Side-chain preferences of an antibody Fv directed at a molybdopterin synthase subunit

The target was the sulfur carrier subunit of molybdopterin synthase from Piscirickettsiaceae. The modelled site comprised several strands, adjoining loops and a short stretch of helix.

Target sequence: MLNVLYFASFREVLGQAEEQLAAEYQTVNELLEALAQRGETWQQALRDNQNLQIAVNHDVAQRETTIKAGDEIAFFPPVTGG

Starting Fv: VH: QVQLQESGPGLVKPSETLSLTCTVSGFSNILAEDHWVRQAPGKGLEWLGVIDLIGARLYNTPFTSRLTISVDTSKNQFSLKLSSVTAADTAVYYCARVASSTSSHWGQGTLVTVSS VL: EIVLTQSPDFQSVTPKEKVTITCRASQSVVTVLHWYQQKPDQSPKLLIKHVSTLLSGIPSRFSGSGSGTDFTLTINSLEAEDAATYYCQQTSHTLFTFGQGTKLEIK

Backbone model:
Amino acid sequence: MLNVLYFASFREVLGQAEEQLAAEYQTVNELLEALAQRGETWQQALRDNQNLQIAVNHDVAQRETTIKAGDEIAFFPPVTGG
Amino acid sequence: QVQLQESGPGLVKPSETLSLTCTVSGFSNILAEDHWVRQAPGKGLEWLGVIDLIGARLYNTPFTSRLTISVDTSKNQFSLKLSSVTAADTAVYYCARVASSTSSHWGQGTLVTVSS
Amino acid sequence: EIVLTQSPDFQSVTPKEKVTITCRASQSVVTVLHWYQQKPDQSPKLLIKHVSTLLSGIPSRFSGSGSGTDFTLTINSLEAEDAATYYCQQTSHTLFTFGQGTKLEIK
């Protein structure tokens, strides 16, 4: 199982904070494509968002980053000035 | 070692604003989220809301009109303001920082009494 | 809004016996459910994340099971120090919620 977390505004836009998914994806990009099948909101917020920030197991990651069962994948918007 | 400490007045008058600060010692990454939870005497835990380090907020439904959570990353602090308090807001208030599903750090809690 | 209902609210228990606490969610949280222990005058302590994963330093007598809407915390051989109030929590949905708590006291 993968643990997928949605931070900040993504919680409200996507309607959930965390979900568990079967570990059927080799990369973050494959996961993003699967999530995009849920509809336009998911496509725009995550897959098609060029500013999307990604972490795997608390480390900043990229769409090409490999993932495996037990991994935690987090999606969050870019940090704005404080 | 991450440590959290709540601070603020322990007594607040009805209709005024309850204000608390949580000071965090230790470093956390950008995935950290800061929560406020309270517990009325003899009652269970009630989640109030969350703020992340970029300032995005989410509040529990009963509190959306009265609650403000803010963060000051330069001081490693986050705060709670609850307006228009009544005796029902008397509780122990806890702050917590969640850096991942594997780490959850809580303050000791501070009792705030709402009384004339 | 997800309501978590624990059972029982209170239980008087004997050391060395097995204790079972249940948590029922009003909607599926799949496996995004956690268990906390709170001893008197202390802050809550996370015991189990994601139904069954024990946090570091938690005794192996604690275990969790369940999925969807029905979840169980089990203490297989109760110790006197396990007298506390136990809460389930869900973090699946945007608004997090706690169960009402289950208080365990030693006979």

Numbering is sequential along each chain and follows no antibody scheme. Binder residues are marked VH or VL, and unmarked residues belong to the target. Initially, VH covered the strand residues Phe7 and Phe76, formed a salt bridge with helical Arg11, and reached His58 and Glu72, while VL lay along the segment from Gly15 to Gln20.

All structures, like every gain, loss or absence of change in affinity, were computed rather than measured. Each variant was built on and compared with the best design so far, termed the reference.

(1) VH p.Ile30Phe and VH p.Leu58Phe replaced residues that packed against Phe76 from CDR-H1 and Glu12 from CDR-H2, respectively. Predicted affinity increased, and the variant became the reference. Both contacts persisted, while VH Phe30 added His58 and VH Phe58 added Ala8 and Arg11. The broader rings probably covered more surface, although their contributions were not separated.

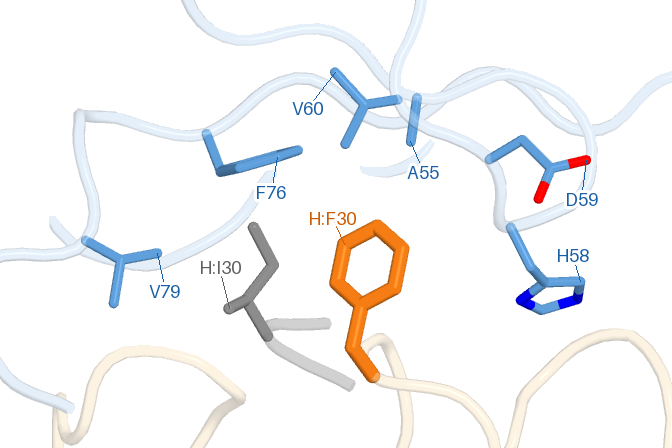
VH p.Ile30Phe near His58 and Phe76, with the old side chain gray, the new one orange and target residues blue. Dashes in these pictures mark polar contacts in a single prediction; the description keeps to bonds found in a majority of the models.

(2) VL p.Thr31Asp altered a CDR-L1 residue hydrogen-bonded to Gln20, and VL p.His93Ser a CDR-L3 residue that grazed Gly15 and Ala17. The pair increased predicted affinity and was carried forward. VL Asp31 rested against Gln20 without the hydrogen bond, and VL Ser93 remained peripheral, so these contacts did not explain the gain.

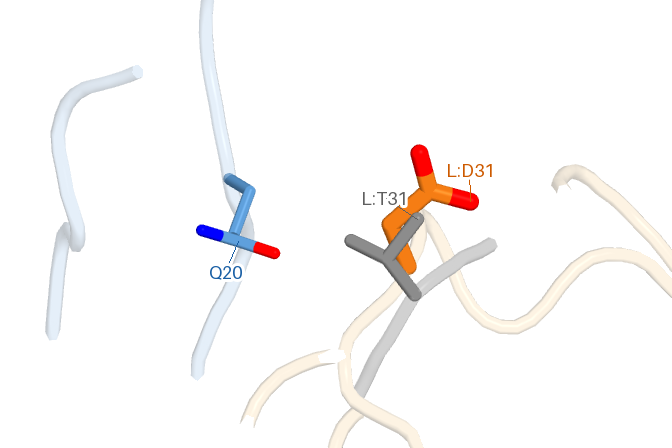
VL p.Thr31Asp beside Gln20.

(3) VH p.Leu31Gln was combined with VL p.His50Thr. The CDR-H1 leucine had touched Phe7, His58 and Ala74; the CDR-L2 histidine had contacted Asn3 and Gln20 and hydrogen-bonded to Glu18. Predicted affinity decreased sharply, and the complex could not be modelled reliably. Disruption of either set of contacts could have been responsible.

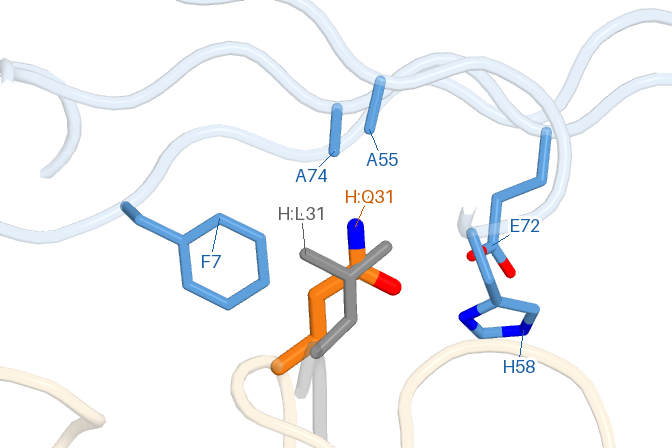
VH p.Leu31Gln among Phe7, His58 and Ala74.

(4) VH p.Asp52Trp replaced a CDR-H2 residue hydrogen-bonded to the Ala8 backbone, while VL p.His50Ser replaced the partner of Glu18. A large decrease in predicted affinity followed, with no dependable binding geometry. Tryptophan may have been too bulky for the aspartate's place, but its effect was not isolated.

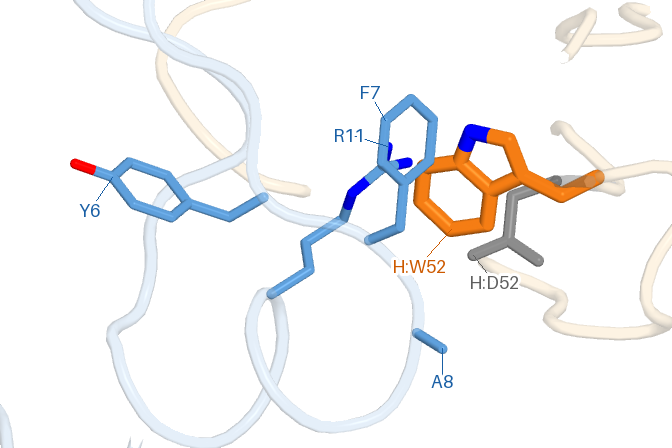
VH p.Asp52Trp near Phe7, Ala8 and Arg11, superimposed on the reference pose.

(5) VH p.Leu31Val and VH p.Asp52Trp changed side chains that contacted the neighbouring Phe7 and Ala8. Predicted affinity again decreased steeply, and the pose was uncertain. Since VL His50 was intact, the repeated loss cast suspicion on the tryptophan, though the shorter valine may also have contributed.

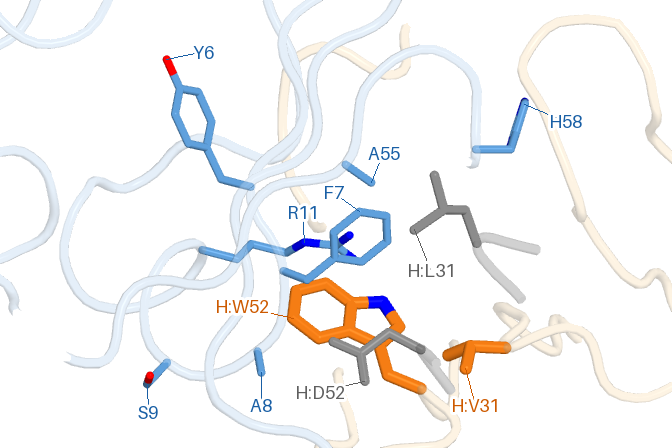
VH p.Leu31Val and VH p.Asp52Trp near Phe7, Ala8 and His58, superimposed on the reference pose.

(6) VH p.Leu31Tyr enlarged the residue facing Phe7, His58 and Ala74, and VL p.His50Leu removed the imidazole bonded to Glu18. Predicted affinity decreased. VH Tyr31 kept those neighbours and gained hydrogen bonds to His58 and Glu72, whereas VL Leu50 touched only Asn3 and Gln20. Losing a polar partner for Glu18 may have outweighed the added bonds.

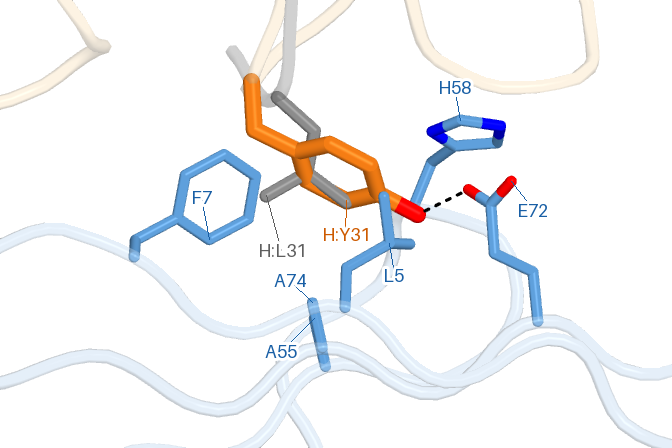
VH p.Leu31Tyr with Phe7, His58 and Glu72.

(7) VL p.Asp31Leu and VL p.Thr94Gln replaced, respectively, a contact with Gln20 and a CDR-L3 residue lying against Arg11 and Gly15. The result was a decrease in predicted affinity. VL Leu31 still met Gln20, but VL Gln94 made only a hydrogen bond from its backbone to Arg11, and VL Ser92 lost its backbone pairing with Glu18. The longer glutamine possibly unsettled the loop.

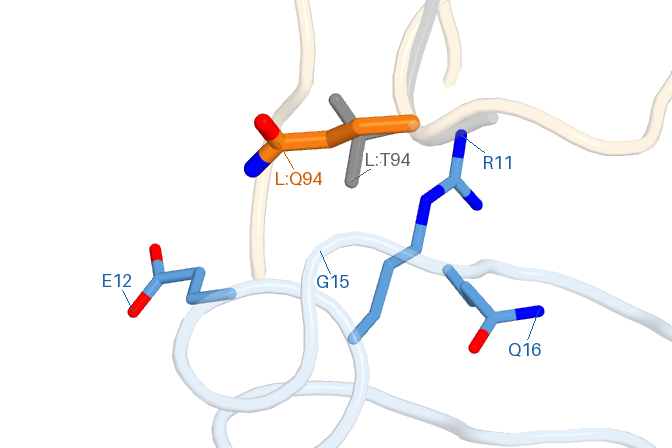
VL p.Thr94Gln near Arg11, Gly15 and Gln16.

(8) VH p.Phe58Tyr alone added a hydroxyl to the ring covering Ala8, Arg11 and Glu12. This decreased predicted affinity. The tyrosine retained Arg11 and Glu12 but exchanged packing against Ala8 for a hydrogen bond to its backbone. That bond presumably did not repay the lost packing and the cost of desolvating the hydroxyl.

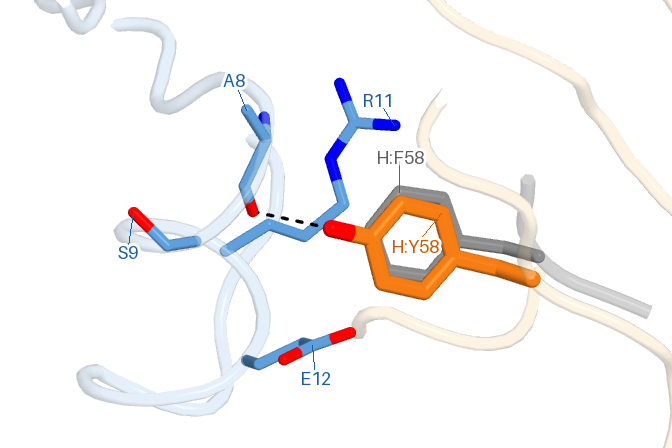
VH p.Phe58Tyr beside Ala8, Arg11 and Glu12.

(9) The single mutation VL p.Thr94Glu replaced the threonine touching Arg11 and Gly15. Predicted affinity decreased. Like glutamine, glutamate lost this packing and bonded to Arg11 only through its own backbone, forming no salt bridge. The position appeared to suit a compact side chain better than a long one, even one opposite in charge to Arg11.

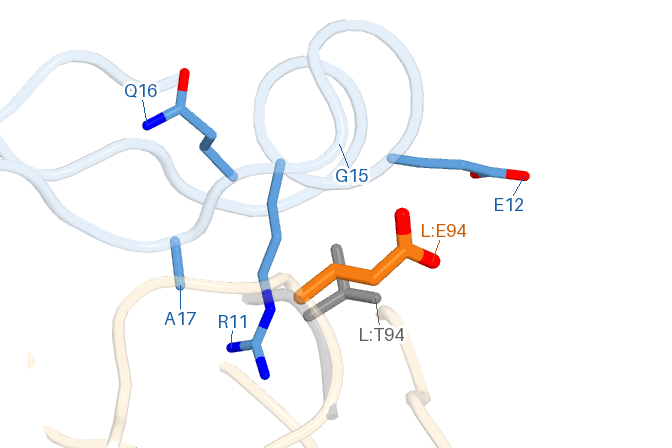
VL p.Thr94Glu with Arg11, Glu12 and Gly15.

(10) VH p.Ser101Thr modified a CDR-H3 residue bonded to Glu72 through both backbone and side chain; VL p.Thr94Val removed the hydroxyl beside Arg11 and Gly15. Together they decreased predicted affinity. VH Thr101 packed against Asn3 and Glu72 but kept only the side-chain bond, while VL Val94 preserved the threonine's packing. Either the lost backbone bond or the missing hydroxyl could have mattered.

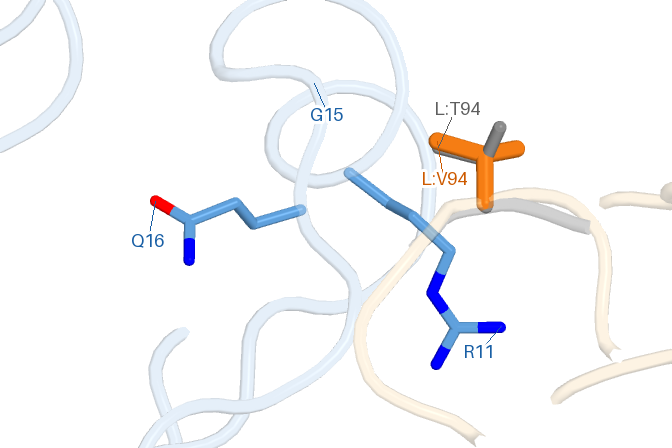
VL p.Thr94Val near Arg11, Gly15 and Gln16.

(11) VH p.Leu31Tyr, at the contact with Phe7, His58 and Ala74, was next paired with VL p.His50Ala, at the contact with Asn3, Glu18 and Gln20. Predicted affinity decreased here too. The tyrosine bonded to the His58 backbone and reached Leu5 but left Phe7, and the alanine touched only Gln20. As in variant 6, losing the Glu18 bond was a plausible cause, confounded by the tyrosine.

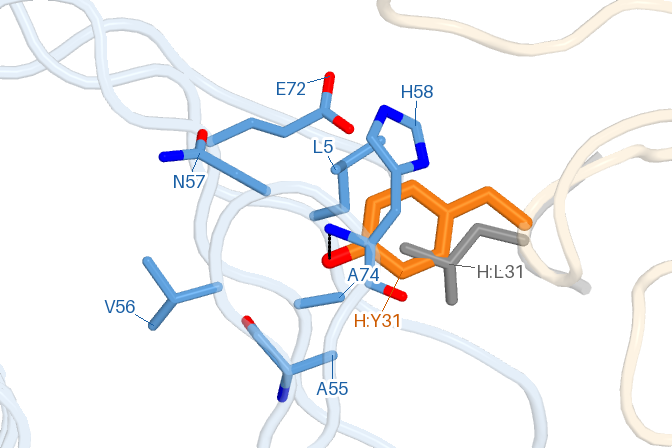
VH p.Leu31Tyr among Leu5, His58, Glu72 and Ala74.

(12) VH p.Leu53Thr shortened a CDR-H2 residue resting on Phe7 and Val79, and VH p.Phe58Tyr altered the ring over Ala8, Arg11 and Glu12. The variant showed decreased predicted affinity. VH Thr53 made no persistent contact, and VH Tyr58 behaved as in variant 8. Because that tyrosine was unfavourable alone, the cost of the threonine remained uncertain.

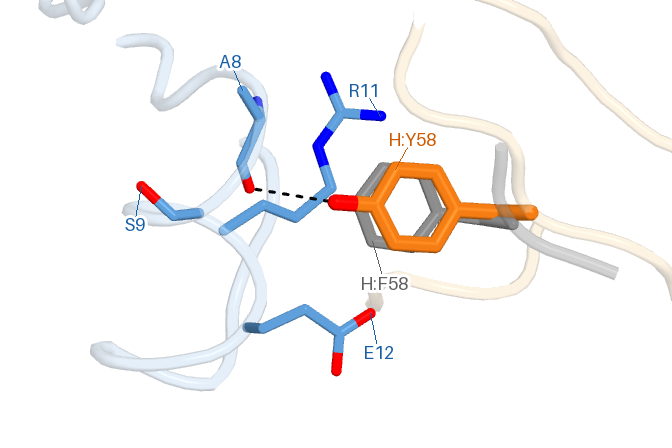
VH p.Phe58Tyr with Ala8, Ser9, Arg11 and Glu12.

(13) VH p.Leu53Phe, on its own, put an aromatic ring in place of the leucine touching Phe7 and Val79. Predicted affinity increased greatly, establishing a new reference. VH Phe53 packed against Phe7 and Phe76, and this aromatic cluster probably accounted for the gain, which came despite VH Asn29 losing contact with His58.

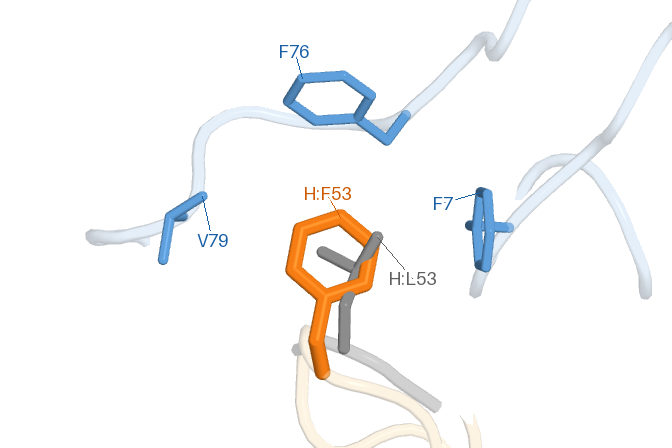
VH p.Leu53Phe among Phe7, Phe76 and Val79.

(14) VH p.Ser100Thr changed a CDR-H3 residue hydrogen-bonded to His58 and Glu72, and VL p.Val32His a CDR-L1 residue packed against Glu18 and Glu19. The decrease in predicted affinity was large. VH Thr100 lost both bonds; VL His32 gained one to the Glu18 backbone, but VL Ser92 lost its pairing with Ala17. Extra bulk at either position may have displaced neighbouring contacts.

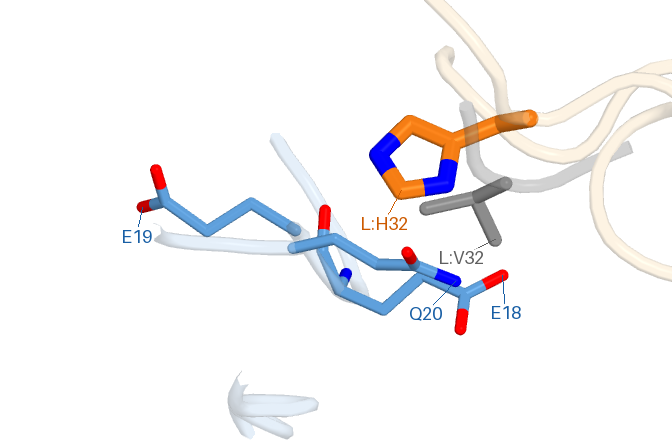
VL p.Val32His beside Glu18, Glu19 and Gln20.

(15) VH p.Leu31Ile reshaped the residue now touching Phe7, His58, Ala74 and Phe76, while VL p.Asp31His replaced one that only skimmed Gln20. Predicted affinity was essentially unchanged, and the reference was retained. VH Ile31 kept just Phe7 and His58, whereas VL His31 settled against Gln20. Both mutations may have been tolerated, or their effects may have cancelled.

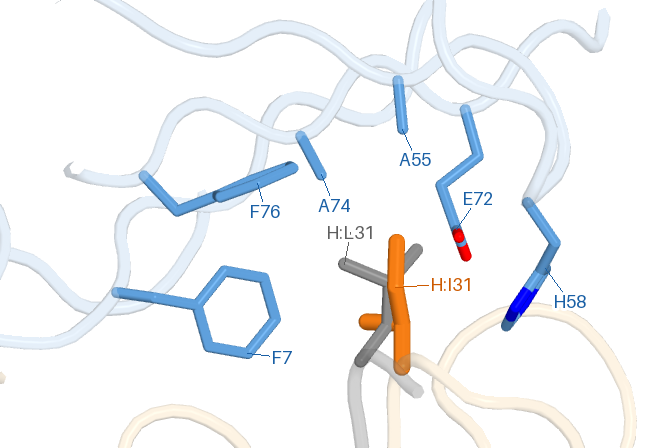
VH p.Leu31Ile with Phe7, His58, Ala74 and Phe76.

(16) VL p.Val30Gly and VL p.Asp31Ala trimmed CDR-L1, where valine had contacted Glu19 and aspartate had lightly brushed Gln20. Predicted affinity increased, and both mutations were kept. VL Gly30 had no lasting contact, VL Ala31 packed against Gln20, and VL Thr94 gained hydrogen bonds to the Arg11 and Gln16 backbones. The smaller residues may together have let the neighbouring loop seat better.

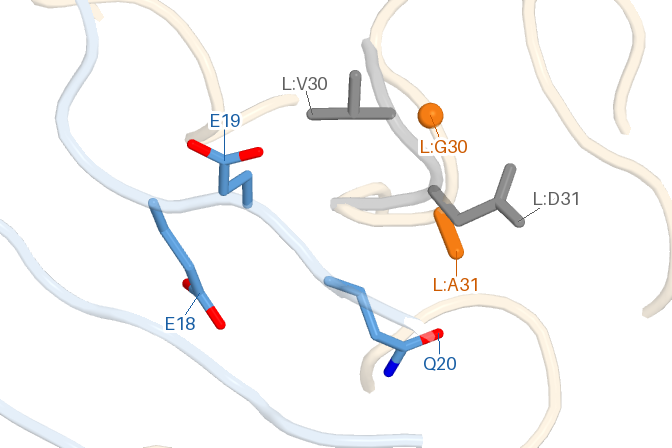
VL p.Val30Gly and VL p.Asp31Ala near Glu18, Glu19 and Gln20.

(17) VH p.Ser100Thr, at a contact with His58, accompanied VL p.Thr94Phe, which replaced the threonine bonded to Arg11 and Gln16. This combination decreased predicted affinity. VH Thr100 bonded to His58 and Glu72, but VH Ser101 lost a bond to Glu72. VL Phe94 lay against Arg11, Glu12 and Gly15 without hydrogen bonds, suggesting that added packing did not replace the lost polar contacts.

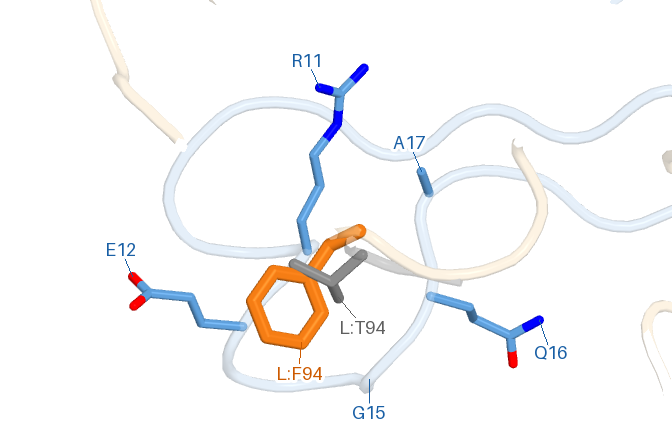
VL p.Thr94Phe with Arg11, Glu12, Gly15 and Gln16.

Variant 16 ranked highest overall, with a large increase in predicted affinity over the start and a confidently modelled interface. Relative to the starting Fv, it carried p.Ile30Phe, p.Leu53Phe and p.Leu58Phe in VH, and p.Val30Gly, p.Thr31Ala and p.His93Ser in VL.

Final Fv: VH: QVQLQESGPGLVKPSETLSLTCTVSGFSNFLAEDHWVRQAPGKGLEWLGVIDFIGARFYNTPFTSRLTISVDTSKNQFSLKLSSVTAADTAVYYCARVASSTSSHWGQGTLVTVSS VL: EIVLTQSPDFQSVTPKEKVTITCRASQSVGAVLHWYQQKPDQSPKLLIKHVSTLLSGIPSRFSGSGSGTDFTLTINSLEAEDAATYYCQQTSSTLFTFGQGTKLEIK

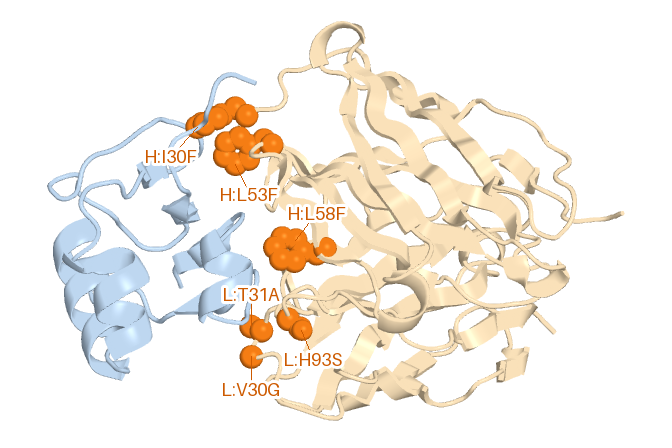
The final complex, with the target pale blue, the binder pale orange and side chains differing from the start as orange spheres.

The predictions favoured aromatic and aliphatic packing around Phe7 and Phe76. VH Phe53 had the clearest support, flanked by VH Phe30, VH Ile54 and leucine, or possibly isoleucine, at VH 31. Over Ala8, Arg11 and Glu12, phenylalanine was preferred to tyrosine at VH 58.

Around this core, the favoured design retained specific polar contacts: VH Asp52 with the Ala8 backbone, VH Ser101 with Glu72, VL His50 with Glu18, and VL Thr94 with Arg11 and Gln16. The VH Glu33 salt bridge and VL Ser92 backbone pairing were also present, though neither residue was varied. Small side chains were favoured jointly at VL 30 and 31.

The predictions argued directly against glutamate at VL 94. From paired mutations only, they also discouraged other replacements there, loss of VL His50, polar residues at VH 31, and added bulk at VH 52, VH 100, VH 101 or VL 32. A new hydrogen bond generally did not compensate when established contacts were given up.